The surface to be covered on the target, a YcfA family protein, runs from a helix across neighbouring strands and into the adjoining loops. It mixes hydrophobic side chains with polar and charged ones, many of them lysines.

Target sequence: MSGLPVISGMQAIKAFSKAGWFPHRQVGSHVVLRKESSRVTLTVPKHKELKPGLLRKLIKASGLTVEEFEALLK

Starting binder, a nanobody: EVQLVESGGGLVQPGRSLTLSCAASGFTDIIDYMGWYRQAPGKQRELVAAIGGRFTYYADSVKGRFTISRDNAKNSIYLQMNSLRPEDTALYYCAAISLSGGLTRYWGQGTQVTVSS

Predicted complex (target, then binder):
């Protein structure tokens, strides 16, 4: 929890895109991401700062480890 | 000036094929991916297929029938649409997406695909 970076929704979307999560659509202030051959969707708010609990849930749903996700932020 | 120019749309019979093309020019930002969206009357614009880095994406409704490809030398993407169905009828848009600093979507004017007997 406390080890996660503080990032925006757009920074998270960019990191997920490097792992193959593409913007499918936008619903209000949220961007829905989908990945080929996955039934999972990621819904990322376009907030300036994501709450750590939400970010952790998104990373888990993506199938990435926190370490893998942090590497994609670079 | 950013330009995305689509071509290849038309009226075709069910079961036939079309190839859509999109030529991109004028970009100064890094483009993270390019793709095809479509919008049928009364529906929201939806992502059909996308290509970026080493990954591709296809909507479930077109998987196995549509193939996206990219020609970096011509700065172009293509959508091969096989086994077309009436429900594929829509205005198809080429899009380029930059995630640098924020989500920026560049759109073409759209090319109409109509699948009808």

All structures here are computed, and every gain or loss in binding is a prediction drawn from them, not a measurement. Residues are numbered sequentially along each chain, not by an antibody scheme, and belong to the binder unless marked as the target's. Each mutant is built on and compared with the baseline, the best design so far.

## Mutant 1: D29S, R54G, S100L, R105K

Combining D29S in CDR1, R54G in CDR2, and S100L and R105K in CDR3 leaves predicted binding essentially unchanged. Neither this mutant nor the starting nanobody can be placed reliably on the target, so there are no contacts to compare. The starting sequence remains the baseline.

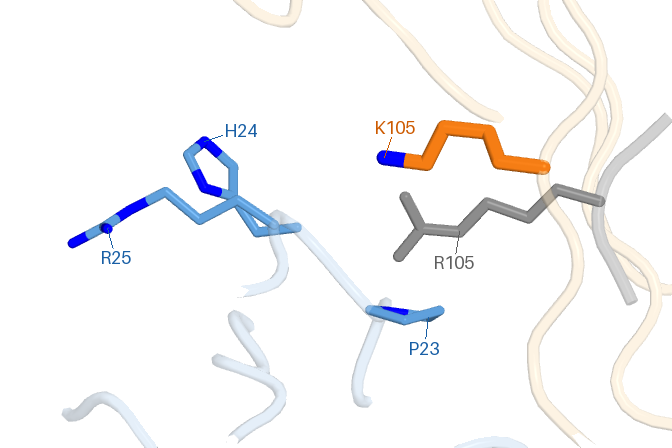
R105K beside target P23, H24 and R25, with the old side chain gray, the new one orange and target residues blue. The close-ups each come from a single predicted structure, whose polar contacts are dashed; the description keeps to bonds found in a majority of the models.

## Mutant 2: Y57W

The CDR2 replacement Y57W brings a predicted gain. The nanobody now takes a defined position, with W57 lying against target F22, R34, K35 and E36. The larger ring probably helps by covering both an aromatic neighbour and the hydrocarbon stems of charged side chains. W57 joins the baseline.

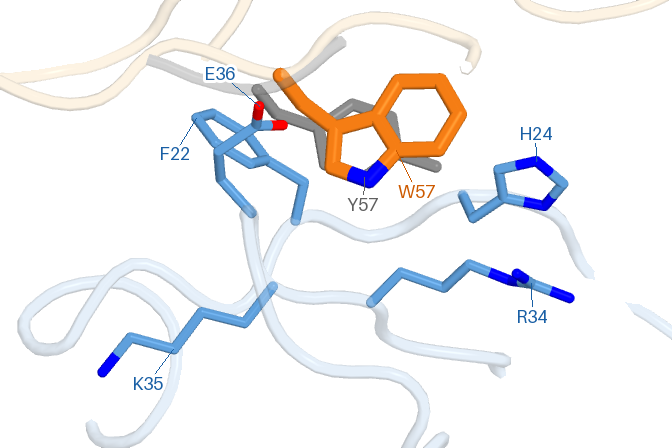
Y57W with target F22, H24, R34, K35 and E36.

## Mutant 3: R54E, T56A, G102Y, L103W

R54E and T56A in CDR2, with G102Y and L103W in CDR3, give a predicted loss and are discarded. In the baseline, L103 rests on target M10, P23 and V31, while the other three positions only graze the surface. The mutant has no dependable placement. Added bulk in CDR3 may be responsible, but so may the charge reversal at 54.

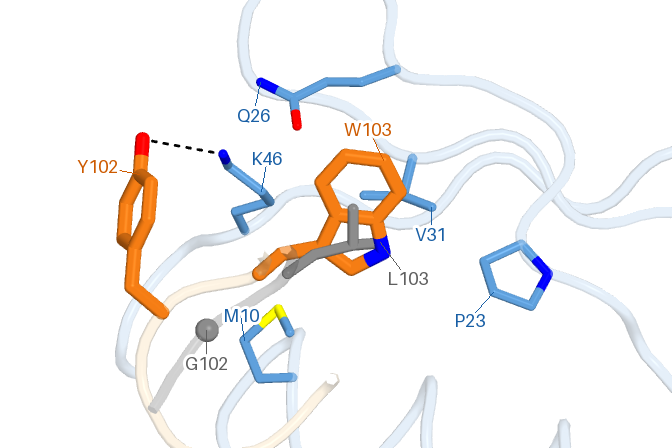
L103W and G102Y with target M10, P23, Q26, V31 and K46.

## Mutant 4: Y33W

Y33W in CDR1 yields a predicted gain and is kept. Like the tyrosine, W33 hydrogen-bonds to target S17 and covers target F22 and P23, but its remaining packing shifts from target S17 to G20. Elsewhere, the S100 backbone gains a hydrogen bond to target K14, and F55 leaves target K18. Tryptophan seems to suit this junction of helix and strand by offering a broader ring that still donates a hydrogen bond.

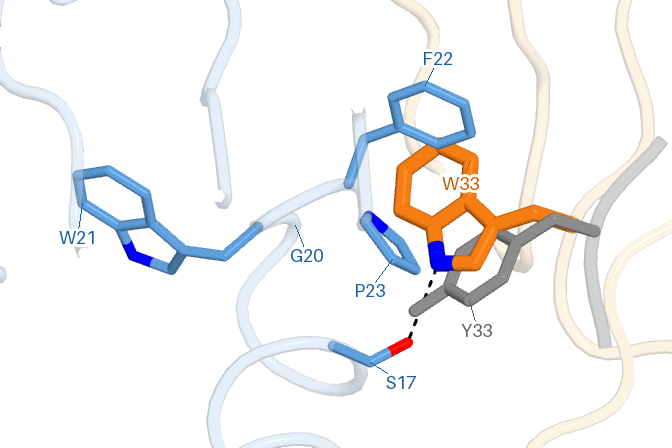
Y33W with target S17, G20, W21, F22 and P23.

## Mutant 5: W33Y, A50L, L99G, R105K

A large predicted loss follows W33Y, A50L, L99G and R105K, so the baseline stands. The mutant finds no reliable position. Besides reversing the previous gain, it removes the L99 side chain from target M10, I13 and K14, enlarges A50 where it meets target F22, and changes the arginine that hydrogen-bonds to the backbone of target P23. These effects cannot be separated.

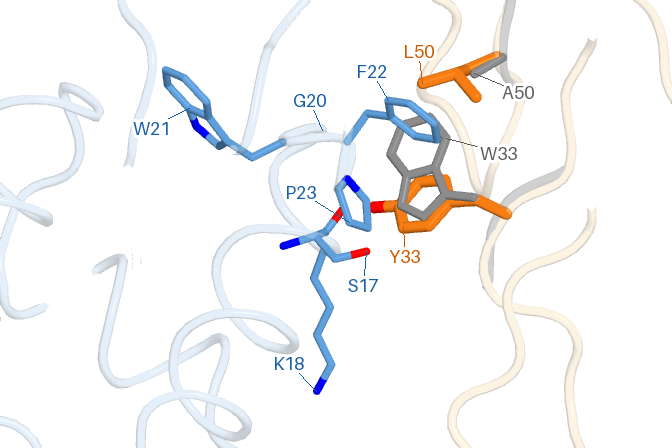
W33Y and A50L, laid onto the earlier design's pose, with target S17, K18, G20, W21, F22 and P23.

## Mutant 6: G53D, F55A, G102D

G53D and F55A in CDR2, with G102D in CDR3, produce a predicted gain, and all are carried forward. Where glycine only brushed target M10, D102 forms a salt bridge with target K46. A55 gives up most of the packing on target A19 and G20, and position 53 makes no lasting contact either way.

Elsewhere, D32 pairs with target K14 as the L99 and S100 backbones release it, and Y58 and K63 settle against target E36. Matching acids to lysines plausibly helps, although no single replacement can take the credit.

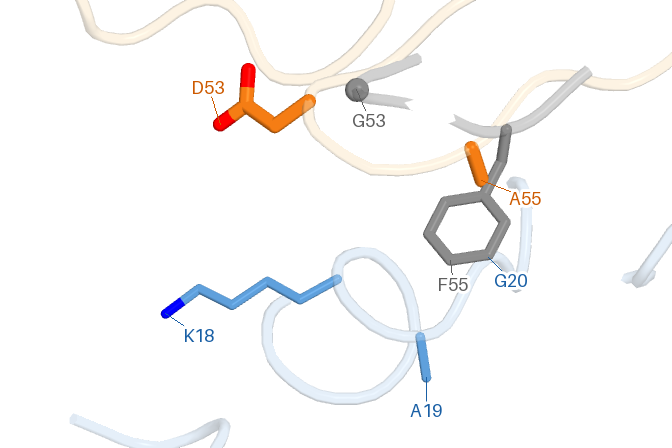
F55A and G53D with target K18, A19 and G20.

## Mutant 7: L99Y

On its own, L99Y causes a large predicted loss and is rejected. Tyrosine keeps leucine's contacts with target M10, I13 and K14, reaches target P23 and hydrogen-bonds to target S17. However, D32 loses its salt bridge and Y58 leaves target E36. The longer side chain may displace the binder, so that extra local contact comes with a poorer overall fit.

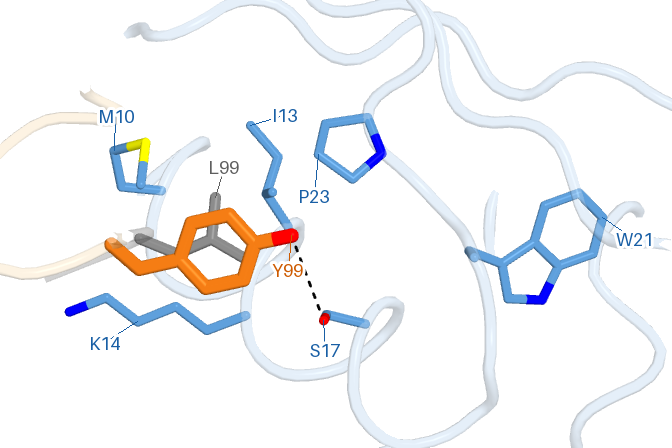
L99Y with target M10, I13, K14, S17, W21 and P23.

## Mutant 8: W33Y, A55F, W57Y, R105K

Together, W33Y, A55F, W57Y and R105K incur a large predicted loss, and none is kept. Y33 engages only target P23, losing the hydrogen bond to target S17. F55 and Y57 reach target F22, but A50 comes off it, Y58 and K63 leave target E36, and K105 makes no stable contact. Giving up both tryptophans is a likely cause, given their individual gains.

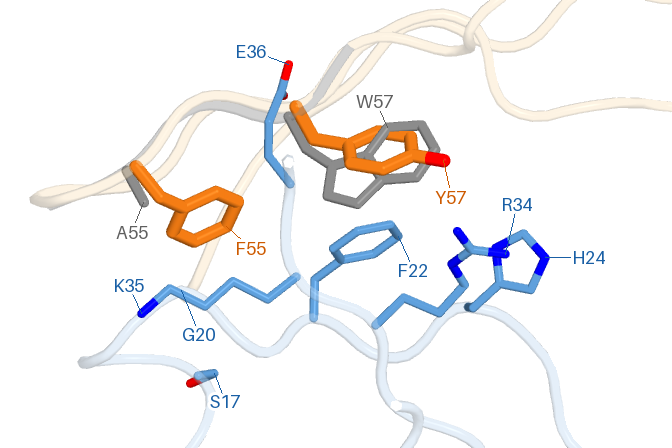
W57Y and A55F with target S17, G20, F22, H24, R34, K35 and E36.

## Mutant 9: R54G

R54G results in a predicted loss, so arginine stays. R54 only skims target K18 and L72, and losing such light contact hardly explains the result. Yet D32 also parts from target K14, and Y58 and K63 from target E36. Glycine may loosen CDR2, a cost that could go unseen in mutant 1, which had no settled position to disturb.

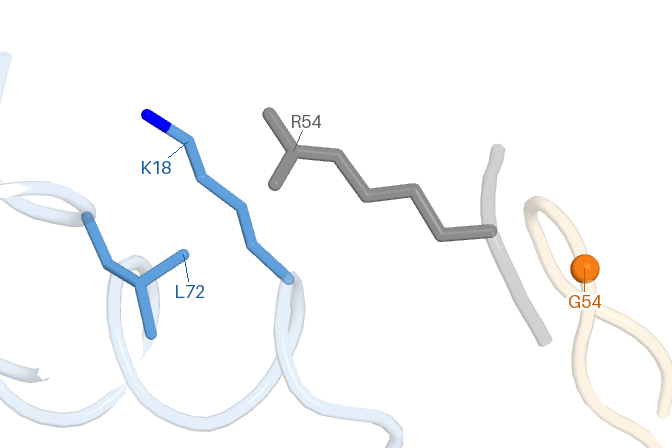
R54G with target K18 and L72.

## Mutant 10: W33H, W57Y, D102L

With W33H, W57Y and D102L, the predicted loss is large and the baseline is retained. H33 still meets target F22 and P23 but lacks the hydrogen bond to target S17, and L102 cannot pair with target K46. Y57 lies along target F22, R34, K35 and E36, while L47 and I97 lose their hold on target F22. New contacts from Y37 and A55 apparently do not compensate.

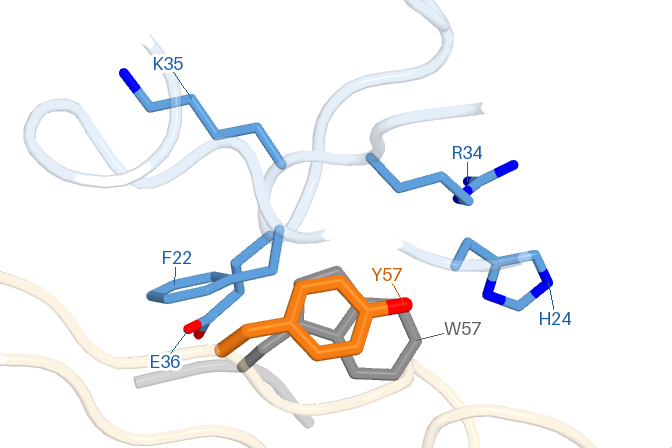
W57Y with target F22, H24, R34, K35 and E36.

## Mutant 11: D32N, W33Y, W57Y, L103F

D32N, W33Y, W57Y and L103F amount to a predicted loss and are dropped. Neutral N32 forfeits the salt bridge to target K14, and the tyrosines occupy roughly the tryptophans' sites with smaller rings. F103 keeps leucine's contacts with target P23 and V31 and adds target R25 and Q26. Whether that softens the loss cannot be told from this combination.

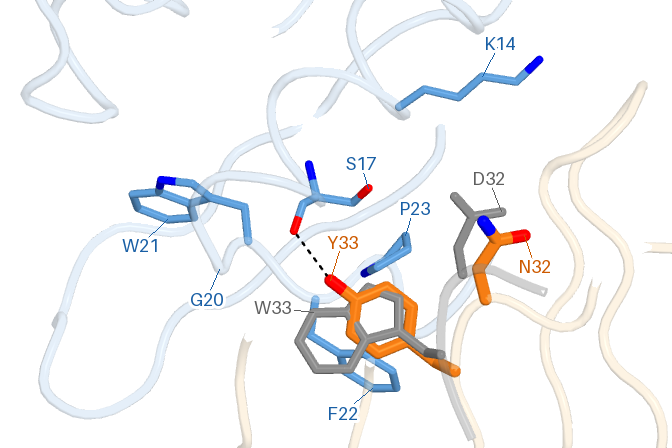
W33Y and D32N with target K14, S17, G20, W21, F22 and P23.

## Mutant 12: W33K

The single replacement W33K leads to a large predicted loss, and tryptophan remains. Without the ring that covered target G20, F22 and P23 and hydrogen-bonded to target S17, the binder has no well-defined position. Flexible, charged lysine is presumably a poor match for a largely nonpolar patch flanked by the target's own lysines.

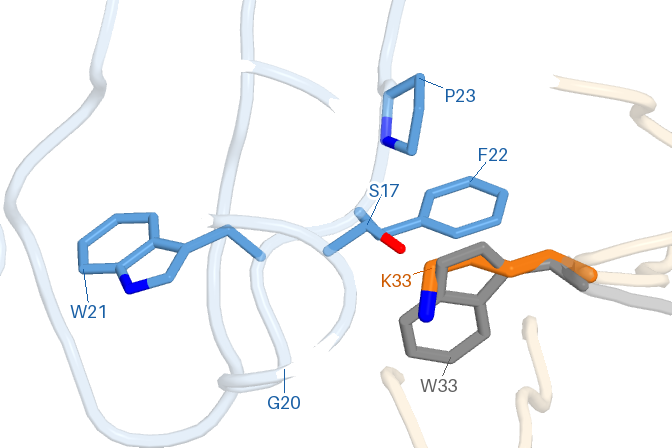
W33K with target S17, G20, W21, F22 and P23.

## Mutant 13: D29F

D29F in CDR1 is neutral for predicted binding and is not adopted. Neither side chain keeps contact with the target, which probably explains why so drastic a chemical change matters so little.

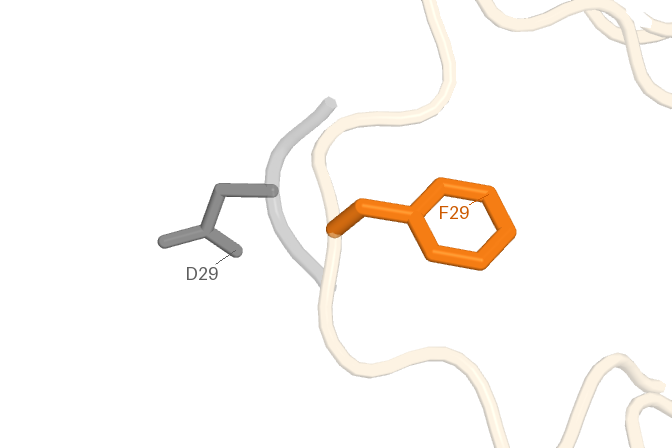
D29F, with the old binder laid onto the new pose and no target residue near enough to draw.

## Mutant 14: W33Y, R54D, W57Y, L99F

The set W33Y, R54D, W57Y and L99F shows a large predicted loss and is set aside. Y33 loses the hydrogen bond to target S17 and the contact with target P23, while F99 trades target M10 for S17. D54 stays peripheral, and Y57 spreads onto target F22 and R34. D32 loses its salt bridge, as it did with L99Y, and I97 leaves target F22 and P23. Several replacements probably contribute.

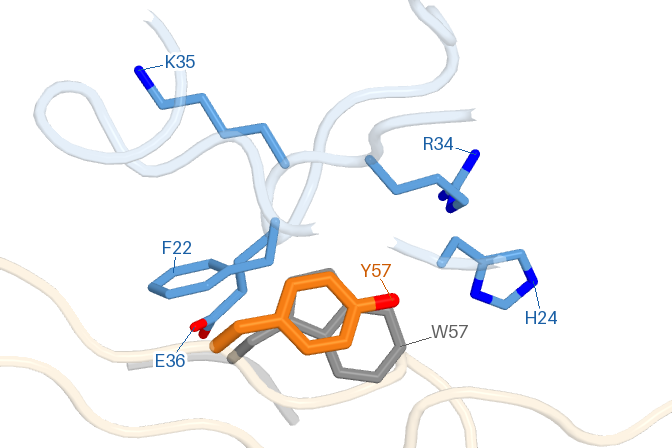
W57Y beside target F22, H24, R34, K35 and E36.

## Mutant 15: W33Y, L99Y, L103I

Introducing W33Y, L99Y and L103I gives a large predicted loss, leaving the baseline in place. The mutant cannot be positioned with confidence. Both tyrosines have already fared worse in single comparisons, so this says little about whether isoleucine could replace L103 against target P23 and V31.

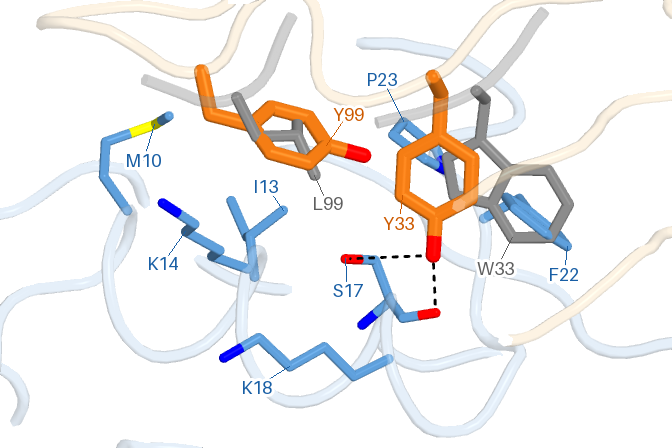
L99Y and W33Y with target M10, I13, K14, S17, K18, F22 and P23.

## Mutant 16: T28I, D32F, S100L, R105K

T28I and D32F in CDR1, with S100L and R105K in CDR3, deliver a predicted gain and enter the baseline. Position 32 exchanges its salt bridge for packing on target I13, K14, S17 and P23, as L99 withdraws from target I13 and I97 from target P23. K105 hydrogen-bonds to the backbone of target H24, which arginine only brushed. I28 and L100 make no persistent contact.

New hydrogen bonds also join D60 to target S37 and the L99 backbone to target K46, although R54 now lies near the like charge of target K18. F32 is a plausible source of the gain, but its effect is not isolated.

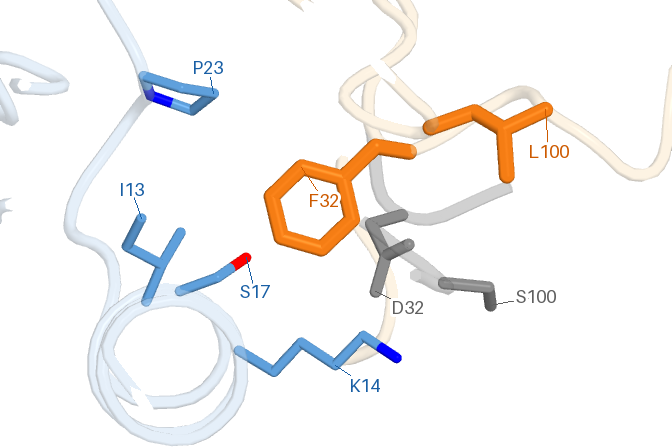
D32F and S100L with target I13, K14, S17 and P23.

## Mutant 17: F32L, A55L, G101N

F32L, A55L and G101N bring a large predicted loss and are not kept. L32 merely grazes target S17 and P23 and no longer reaches target I13 or K14. L55 presses on target K18 and A19, where alanine made little contact, and N101 preserves the backbone hydrogen bond to target K46. D102 regains its salt bridge, but W57 leaves target F22. Losing the ring at 32 and crowding CDR2 are both possible causes.

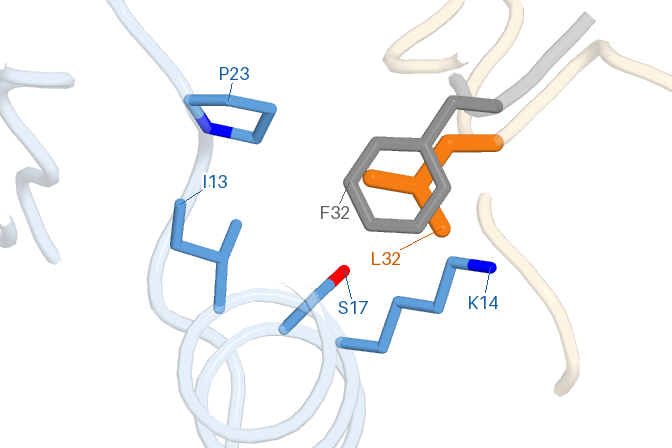
F32L with target I13, K14, S17 and P23.

## What the target wants

The best design is mutant 16, a large predicted gain over the start, with a confidently modelled interface. It carries T28I, D32F, Y33W, G53D, F55A, Y57W, S100L, G102D and R105K.

Final sequence: EVQLVESGGGLVQPGRSLTLSCAASGFIDIIFWMGWYRQAPGKQRELVAAIGDRATWYADSVKGRFTISRDNAKNSIYLQMNSLRPEDTALYYCAAISLLGDLTKYWGQGTQVTVSS

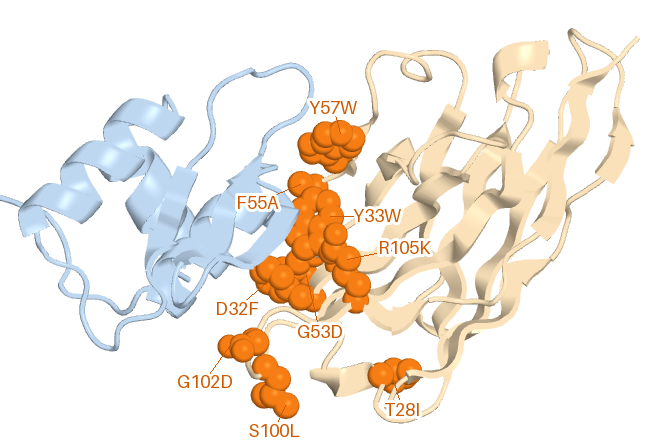
The whole final complex, with the target pale blue, the binder pale orange and side chains that differ from the start as orange spheres.

The predictions favor a hydrophobic cover over target F22 and P23. The firmest evidence is for tryptophan at 33, which also hydrogen-bonds to target S17, and at 57, which extends to target K35 and E36. L47, A50 and I97 complete the packing around target F22. Against the helix, the predictions favor leucine at 99 and, on evidence from combined replacements only, phenylalanine at 32, while L103 lies along the target strand from P23 to Q26.

Polar contacts line the rim of the modelled interface: K63 with target E36, D60 with target S37, D102 with target Q26, K105 with the backbone of target H24, and the CDR3 backbone with target K46. Their individual worth is untested, as is that of the small side chain at 55.

The predictions argue against tyrosine or lysine at 33, tyrosine at 57 or 99, and glycine in place of R54, despite that arginine's positive neighbour on the target. They show nothing to gain from an aromatic ring at 29, which lies off the interface.